Variants of a minibinder against a PH domain-containing protein

The target is a PH domain-containing protein from Rhodobacterales.

Target sequence: MAETDLKPDRSAYVRAHAWMAVIGMGGAMAVLWAVDSPHIWTGAAGGLAAIALRGWYMASEELAVVWTLTDTALTGPAERNIPLTQIKTTRAMGSYVQVITRTGDKHLIKYQADPAATLHAIERAKA

Starting binder sequence: NPEELAERGRRLIERIKIYFKLYKKMVKAAGGNGELKQFAFVVFLVLVITDIIAFFIDLPLEGPQ

In silico complex, binder last:
């Protein structure tokens, strides 16, 4: 039985949250600066804390999500089974690979170490 | 898929309630310190905004691509 696990990569997860933290810190600081707040540091500290907390809180759930690619289907969490013939579009979105079915359902394979390789593997199996 | 959207919406609301409870605890712990109250509010807003954004991007929790 030929199966390939499309596992989320911890490093990709951390990098994504690092970017979210930079944006959150910068955004919060900019808003506080624009409203002339004397405590702009709370934007940096609060933004970082929020993203770190959320990243830590969600990590066990997000990193446990594994999709499996077989010769006939792409299977995922919650007993999802997508026959390869039902895959209409596959595209890379940063660290994610998006799979759109012919019925319009959208599925994201998150935090891939090499999204292009994942996309290529799905396209080879589909062909 | 309306059922999946409703389930995700319900989870979002529950998380926001948890964030609000956390915010209230942080404000209580701040003991009237204005800087710490503002810190608590920023944490709450960033958490809420991040979850709302994730909900609309078909729910990935990621930074810029």
């Amino acid at each position: 039985m030929a199966e390939t696990d499309l596992k989320p990569d911890r490093s990709a997860y951390v990098r994504a949250h690092a970017w979210m933290a930079v944006i959150g810190m910068g955004g919060a600081m900019a808003v506080l600066w624009a409203v002339d707040s004397p405590h702009i540091w709370t934007g940096a500290a609060g933004g970082l804390a929020a993203i770190a907390l959320r990243g830590w809180y969600m990590a066990s759930e997000e990193l446990a999500v594994v999709w499996t690619l077989t010769d006939t289907a792409l299977t995922g969490p919650a007993e999802r089974n997508i026959p390869l013939t039902q895959i209409k579009t596959t595209r890379a979105m940063g660290s994610y690979v998006q799979v759109i079915t012919r019925t319009g359902d959208k599925h994201l394979i998150k935090y891939q170490a090499d999204p292009a390789a994942t996309l290529h593997a799905i396209e080879r199996a589909k062909a | 898929n309306p059922e999946e959207l409703a389930e995700r919406g319900r989870r979002l609301i529950e998380r926001i309630k948890i964030y609000f409870k956390l915010y209230k605890k942080m404000v209580k712990a701040a003991g009237g310190n204005g800087e710490l109250k503002q810190f608590a509010f920023v944490v709450f807003l960033v958490l809420v905004i991040t979850d709302i954004i994730a909900f609309f991007i078909d729910l990935p929790l990621e930074g810029p691509q």

All structures and effects described here come from computational prediction, not from measurement.

Q: What does I18L, in the binder's first helix, do to the starting design?

A: Predicted affinity is essentially unchanged, so the starting design remains the current lead. Neither isoleucine nor leucine holds a steady contact with the target here, which probably makes these similar side chains interchangeable.

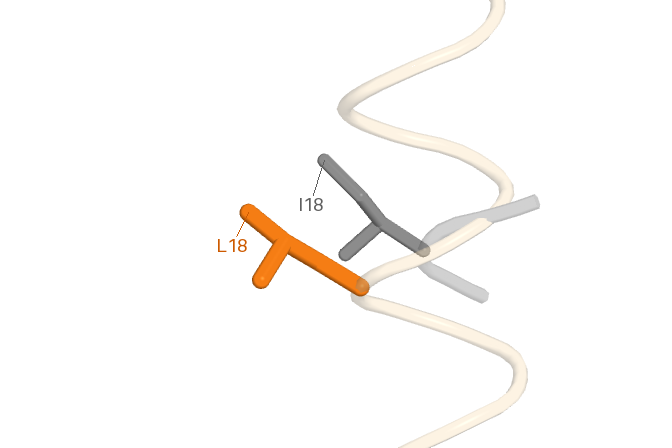
I18L, with the old side chain gray and the new one orange; target residues, blue in close-ups, are too distant to be drawn here. Only one of the repeated predictions is pictured each time, with dashes for its possible hydrogen bonds; the text goes by what most predictions agree on, which may be fewer bonds.

Q: How does A54Q, in the binder's second helix, fare?

A: It is predicted to stabilize the complex greatly, and this variant becomes the current lead. Both alanine and glutamine only graze target R54, so the local contact does not explain the gain. The binder shifts, however: its V42 meets target T42, its P60 backbone hydrogen-bonds to target K106, and its L61 rests against target M93. These contacts may outweigh the lost salt bridge between binder E4 and target R80.

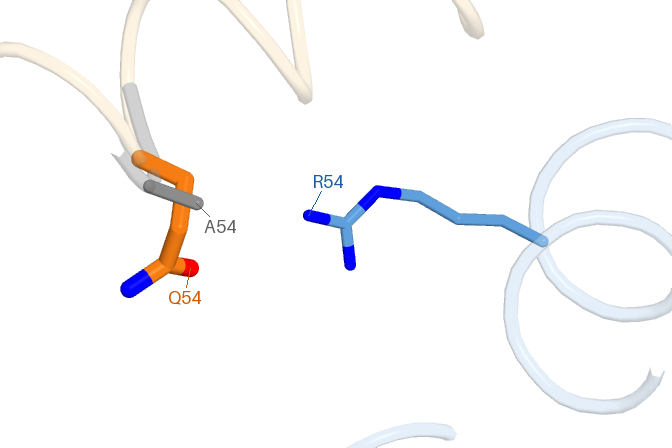
A54Q beside target R54.

Q: What follows from V42R, in the second helix?

A: Predicted affinity is far lower, and valine stays. Binder V42 lies against target T42, G43 and G46, a helical surface where glycines allow close approach. The arginine variant has no reliable modelled placement, plausibly because a long, charged side chain cannot fit there.

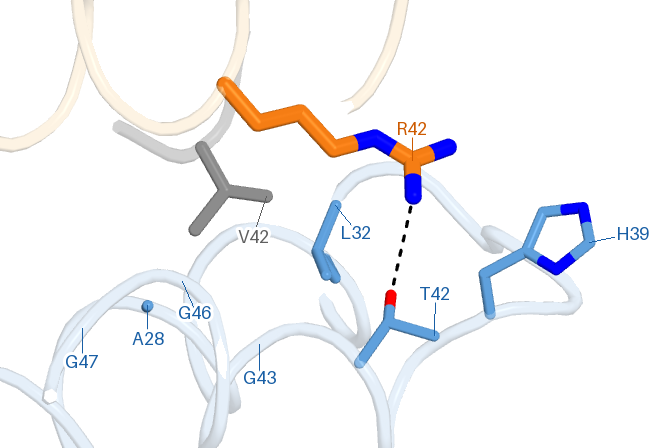
V42R with nearby target residues, including T42, G43 and G46.

Q: What happens with P60D, at the end of the second helix, and P64H, in the loop after it?

A: The pair is predicted to stabilize the complex, and both replacements are carried forward. Binder D60 keeps proline's backbone hydrogen bond to target K106. Binder H64 hydrogen-bonds to target D105, which proline only brushed, although the binder's Q65 backbone loses its bond to that residue. Histidine's polar ring may suit the aspartate, but neither replacement is tested alone.

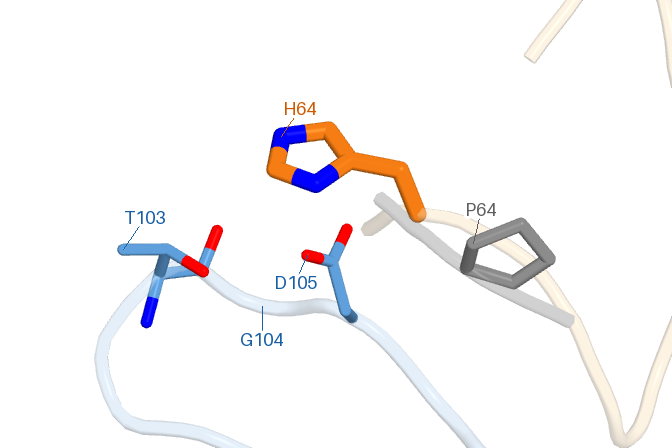
P64H near target T103, G104 and D105, with the old binder laid onto the new pose.

Q: How does Q54P compare with the current lead?

A: It is predicted to destabilize the complex severely, so glutamine is retained. Glutamine lightly touches target R54 and Y96, and proline only R54, while binder T50 trades packing against R54 for a backbone hydrogen bond. A likelier cause than these small changes is that proline, lacking an amide hydrogen, disrupts the helix.

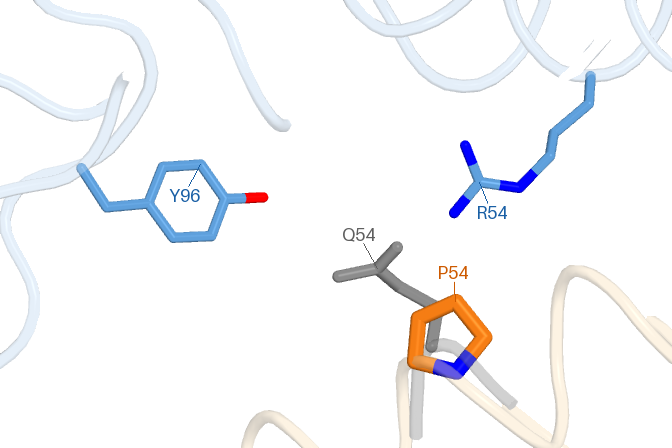
Q54P with target R54 and Y96.

Q: What is the effect of Q38V, in the second helix?

A: Predicted affinity holds level, and the current lead stands. Glutamine hydrogen-bonds to target S37, T42 and the H39 backbone, whereas valine sits against target L32, H39 and T42. Binder E35 also moves a hydrogen bond from target H39 to T42. Nonpolar packing appears to compensate for the lost polar contacts.

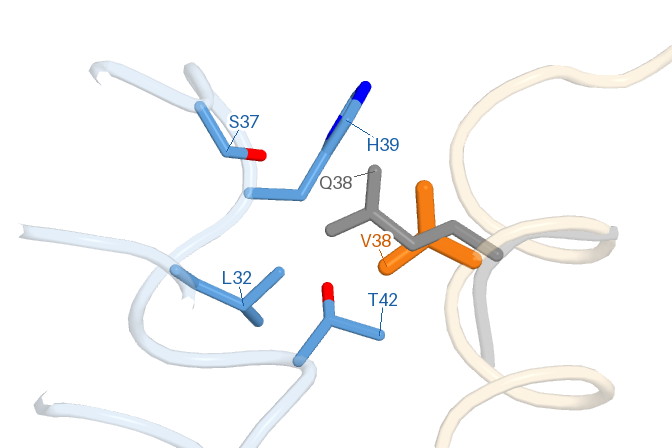
Q38V among target L32, S37, H39 and T42.

Q: What about E4S in the first helix with F39Y in the second?

A: The predicted complex is about as stable as before, and neither replacement is kept. Serine gives up a salt bridge to target R80. Tyrosine, like phenylalanine, covers target T42, A45 and G46, but contacts W41 in place of A49. This suggests that the bridge is dispensable and either aromatic ring serves.

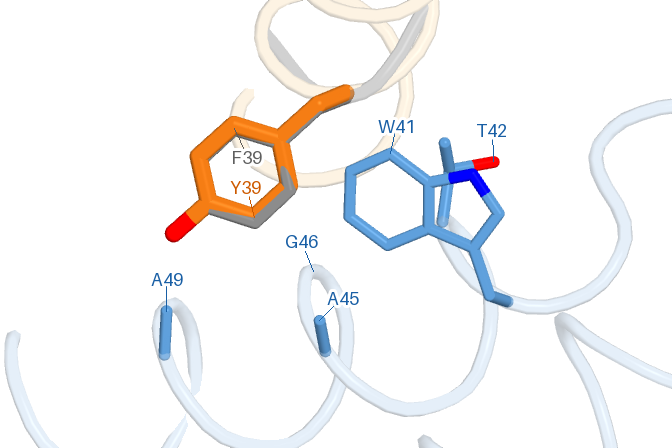
F39Y against target W41, T42, A45, G46 and A49.

Q: How do E35L and T50V, both in the second helix, perform together?

A: They leave predicted affinity about where it was and are not adopted. Leucine still lies against target H39 and W41, without glutamate's hydrogen bonds. Valine, similar in shape to threonine, preserves the packing with target I51 and R54. Shape may matter more than polarity at these sites.

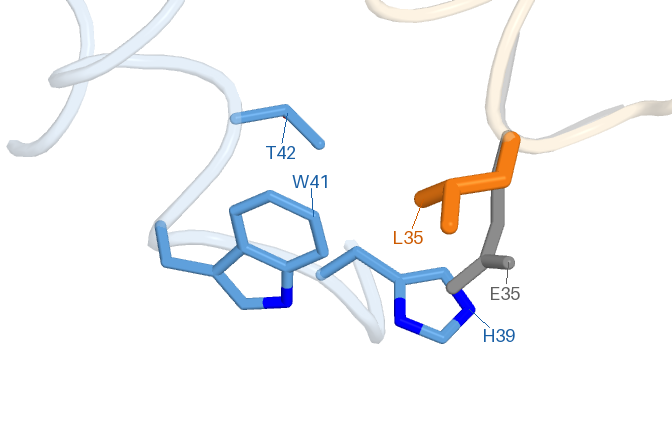
E35L near target H39, W41 and T42.

Q: What does E35H do alongside G63E, in the binder's terminal loop?

A: No real change in affinity is predicted, so the current lead stays. Histidine keeps a hydrogen bond to target H39 but loses W41. Binder E63 retains the backbone pairing with target K106 and adds a salt bridge to it. Meanwhile binder D60 loses its bond to K106, and binder H64 switches from target D105 to R80, so gains and losses may cancel.

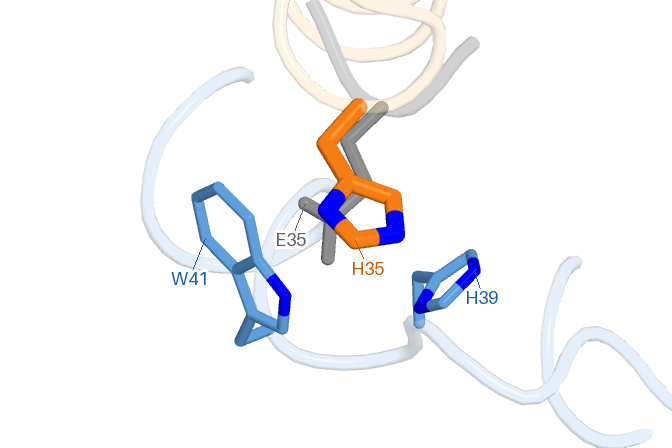
E35H beside target H39 and W41.

Q: What results from R15K in the first helix and E62Y in the terminal loop?

A: This variant has much lower predicted affinity and is set aside. Lysine loses arginine's contact with target Y57. Binder E62 rested against target L108, whereas tyrosine only skims K106, L108 and K110. Also gone are binder D58's salt bridge to target K110 and binder G63's backbone pairing with target K106. The loop seems to loosen, though either replacement could be responsible.

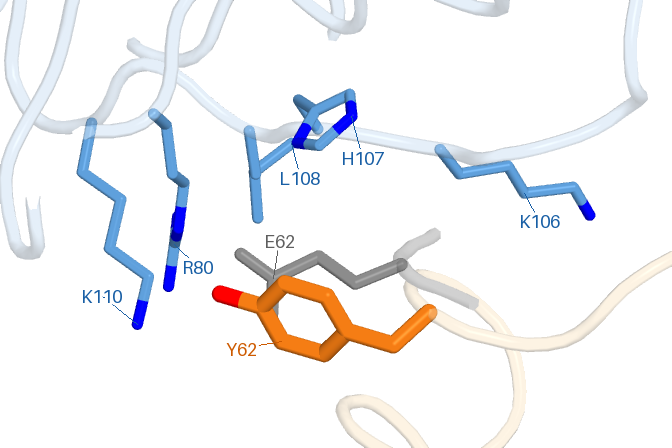
E62Y with target R80, K106, H107, L108 and K110.

Q: How does the combination of E35P and L61F, at opposite ends of the second helix, fare?

A: It is predicted to be roughly neutral and is not carried forward. Proline keeps only the packing against target H39, and may be tolerated because a helix's beginning accommodates it more easily than its middle. Phenylalanine reproduces leucine's contacts with target M93 and L108 and its backbone hydrogen bond to Q98.

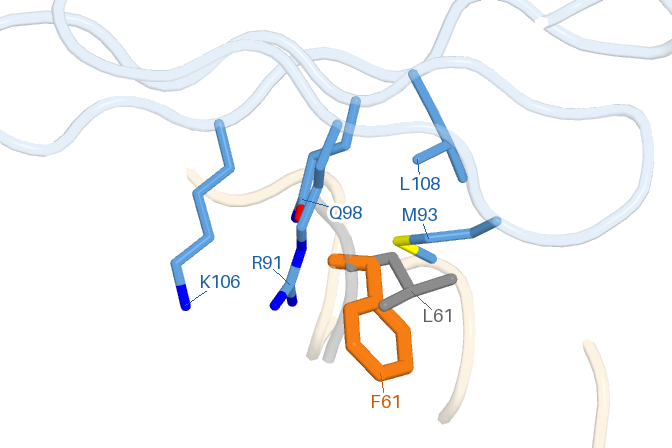
L61F with nearby target residues, including M93, Q98 and L108.

Q: What does V42H do?

A: Predicted affinity falls sharply, and the variant is dropped. Histidine reaches target L32 and hydrogen-bonds to T42, but loses valine's contact with G46. Binder E35 also lets go of target H39, and binder Q38 of target S37. As with arginine, a larger polar side chain seems to disturb the close fit between the helices.

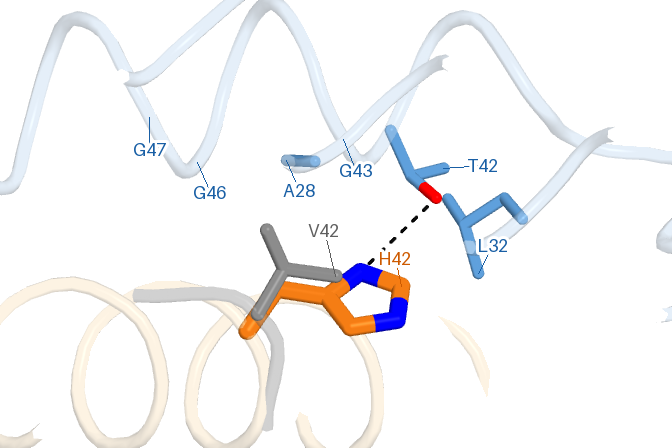
V42H among target A28, L32, T42, G43, G46 and G47.

Q: What is the outcome of F39S?

A: The replacement is predicted to destabilize the complex, so phenylalanine remains. Its ring spans target T42, A45, G46 and A49, while serine makes only glancing contact with W41, T42 and G46. Since tyrosine is tolerated, this patch of small residues probably needs a broad side chain to cover it.

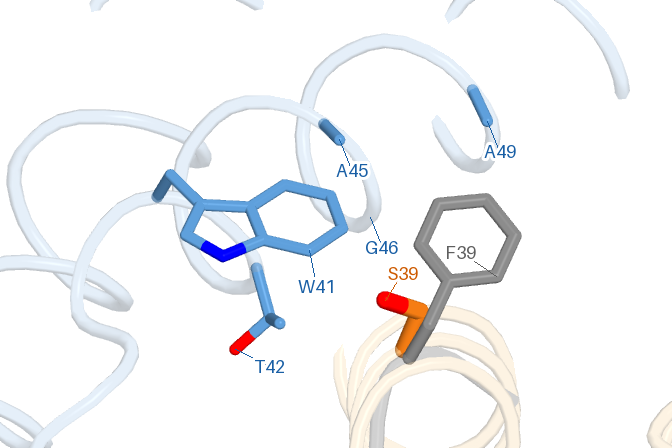
F39S facing target W41, T42, A45, G46 and A49.

Q: What happens with R11K in the first helix and V43T in the second?

A: Predicted affinity is higher, and both replacements enter the current lead. Lysine scarcely reaches target E61, with which arginine formed a salt bridge. Threonine lies against target A49 and A50, where valine met G46 and A50. Binder Q54 now packs against target R54, but binder R15 comes near that same positive charge, and binder V46 loses target I51. These mixed changes neither explain the gain clearly nor single out one replacement.

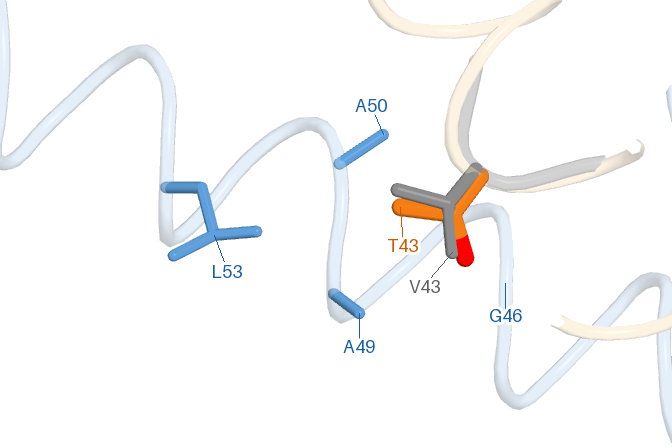
V43T with target G46, A49, A50 and L53.

Q: How does E35Y compare with the current lead?

A: It lowers predicted affinity and is not kept. Tyrosine still touches target H39, but loses glutamate's hydrogen bond to it and the packing with W41. Binder F39 and V42 both lose target T42. Earlier paired variants at this position tolerate similar losses, so the contacts alone are no explanation, and tyrosine's bulk may contribute.

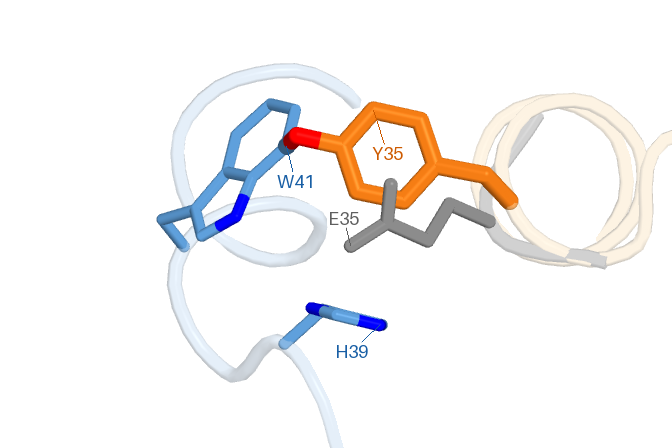
E35Y next to target H39 and W41.

Q: What follows from L61W?

A: A large destabilization is predicted, and leucine stays. Tryptophan keeps the contacts with target M93, L108 and Q98 and adds Y96, while binder V42 loses target T42. This hardly accounts for so large a drop, though the double ring may be too big for a site that accepts leucine or phenylalanine.

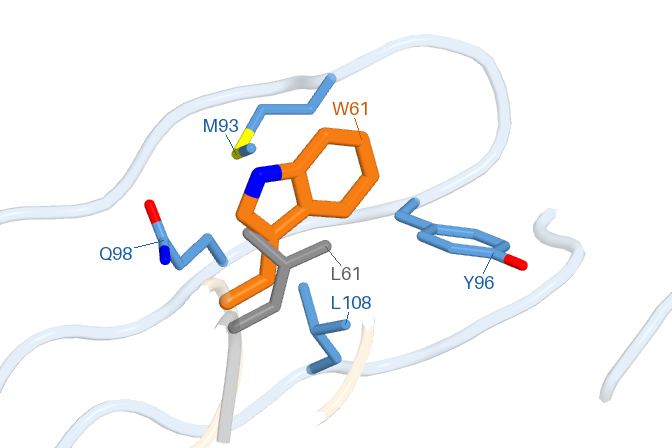
L61W among target M93, Y96, Q98 and L108.

Q: What do D58Y and L61S, both late in the second helix, do together?

A: They are predicted to destabilize the complex strongly, and neither is retained. Tyrosine forfeits aspartate's salt bridge to target K110 and finds no steady partner. Serine keeps the backbone bond to target Q98 and contact with L108, but loses M93. Both the missing charge pair and the reduced nonpolar packing could matter, and this variant cannot separate them.

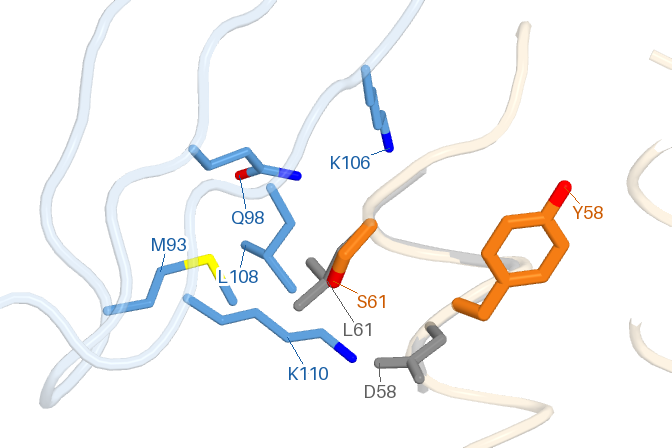
L61S and D58Y with target M93, Q98, K106, L108 and K110.

The best design overall carries R11K, V43T, A54Q, P60D and P64H, and its predicted affinity is far higher than that of the start.

Final binder sequence: NPEELAERGRKLIERIKIYFKLYKKMVKAAGGNGELKQFAFVTFLVLVITDIIQFFIDLDLEGHQ

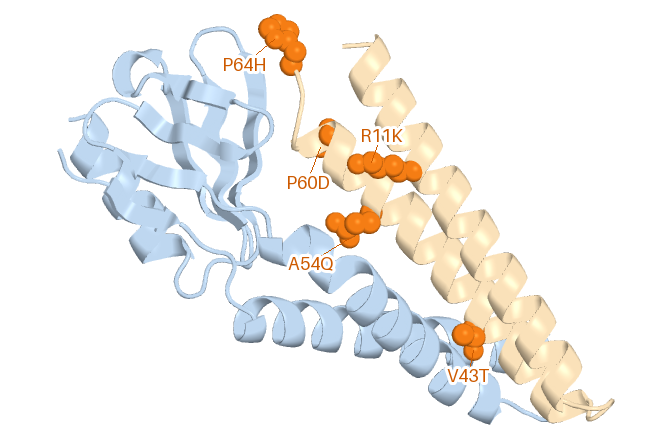
The final complex, with the target pale blue, the binder pale orange and side chains that differ from the start as orange spheres.

The predictions favor a binder whose second helix lies close along the target's glycine- and alanine-rich helix. On the binder, that means an aromatic ring at 39, a compact valine at 42, and small side chains such as T43 and T50, with D51 and Q54 meeting target R54. Binder positions 35 and 38 accept both polar and nonpolar residues, although tyrosine at 35 is disfavored.

Farther along, the favored designs pair binder D58 with target K110 and set leucine or phenylalanine at 61 against target M93 and L108. The binder's terminal loop makes backbone hydrogen bonds to target G104 and K106, with its E62 against target L108 and its H64 bonded to target D105. The predictions argue against large polar residues at binder position 42, serine at 39, proline at 54 and tryptophan at 61, and against the pairs R15K with E62Y and D58Y with L61S.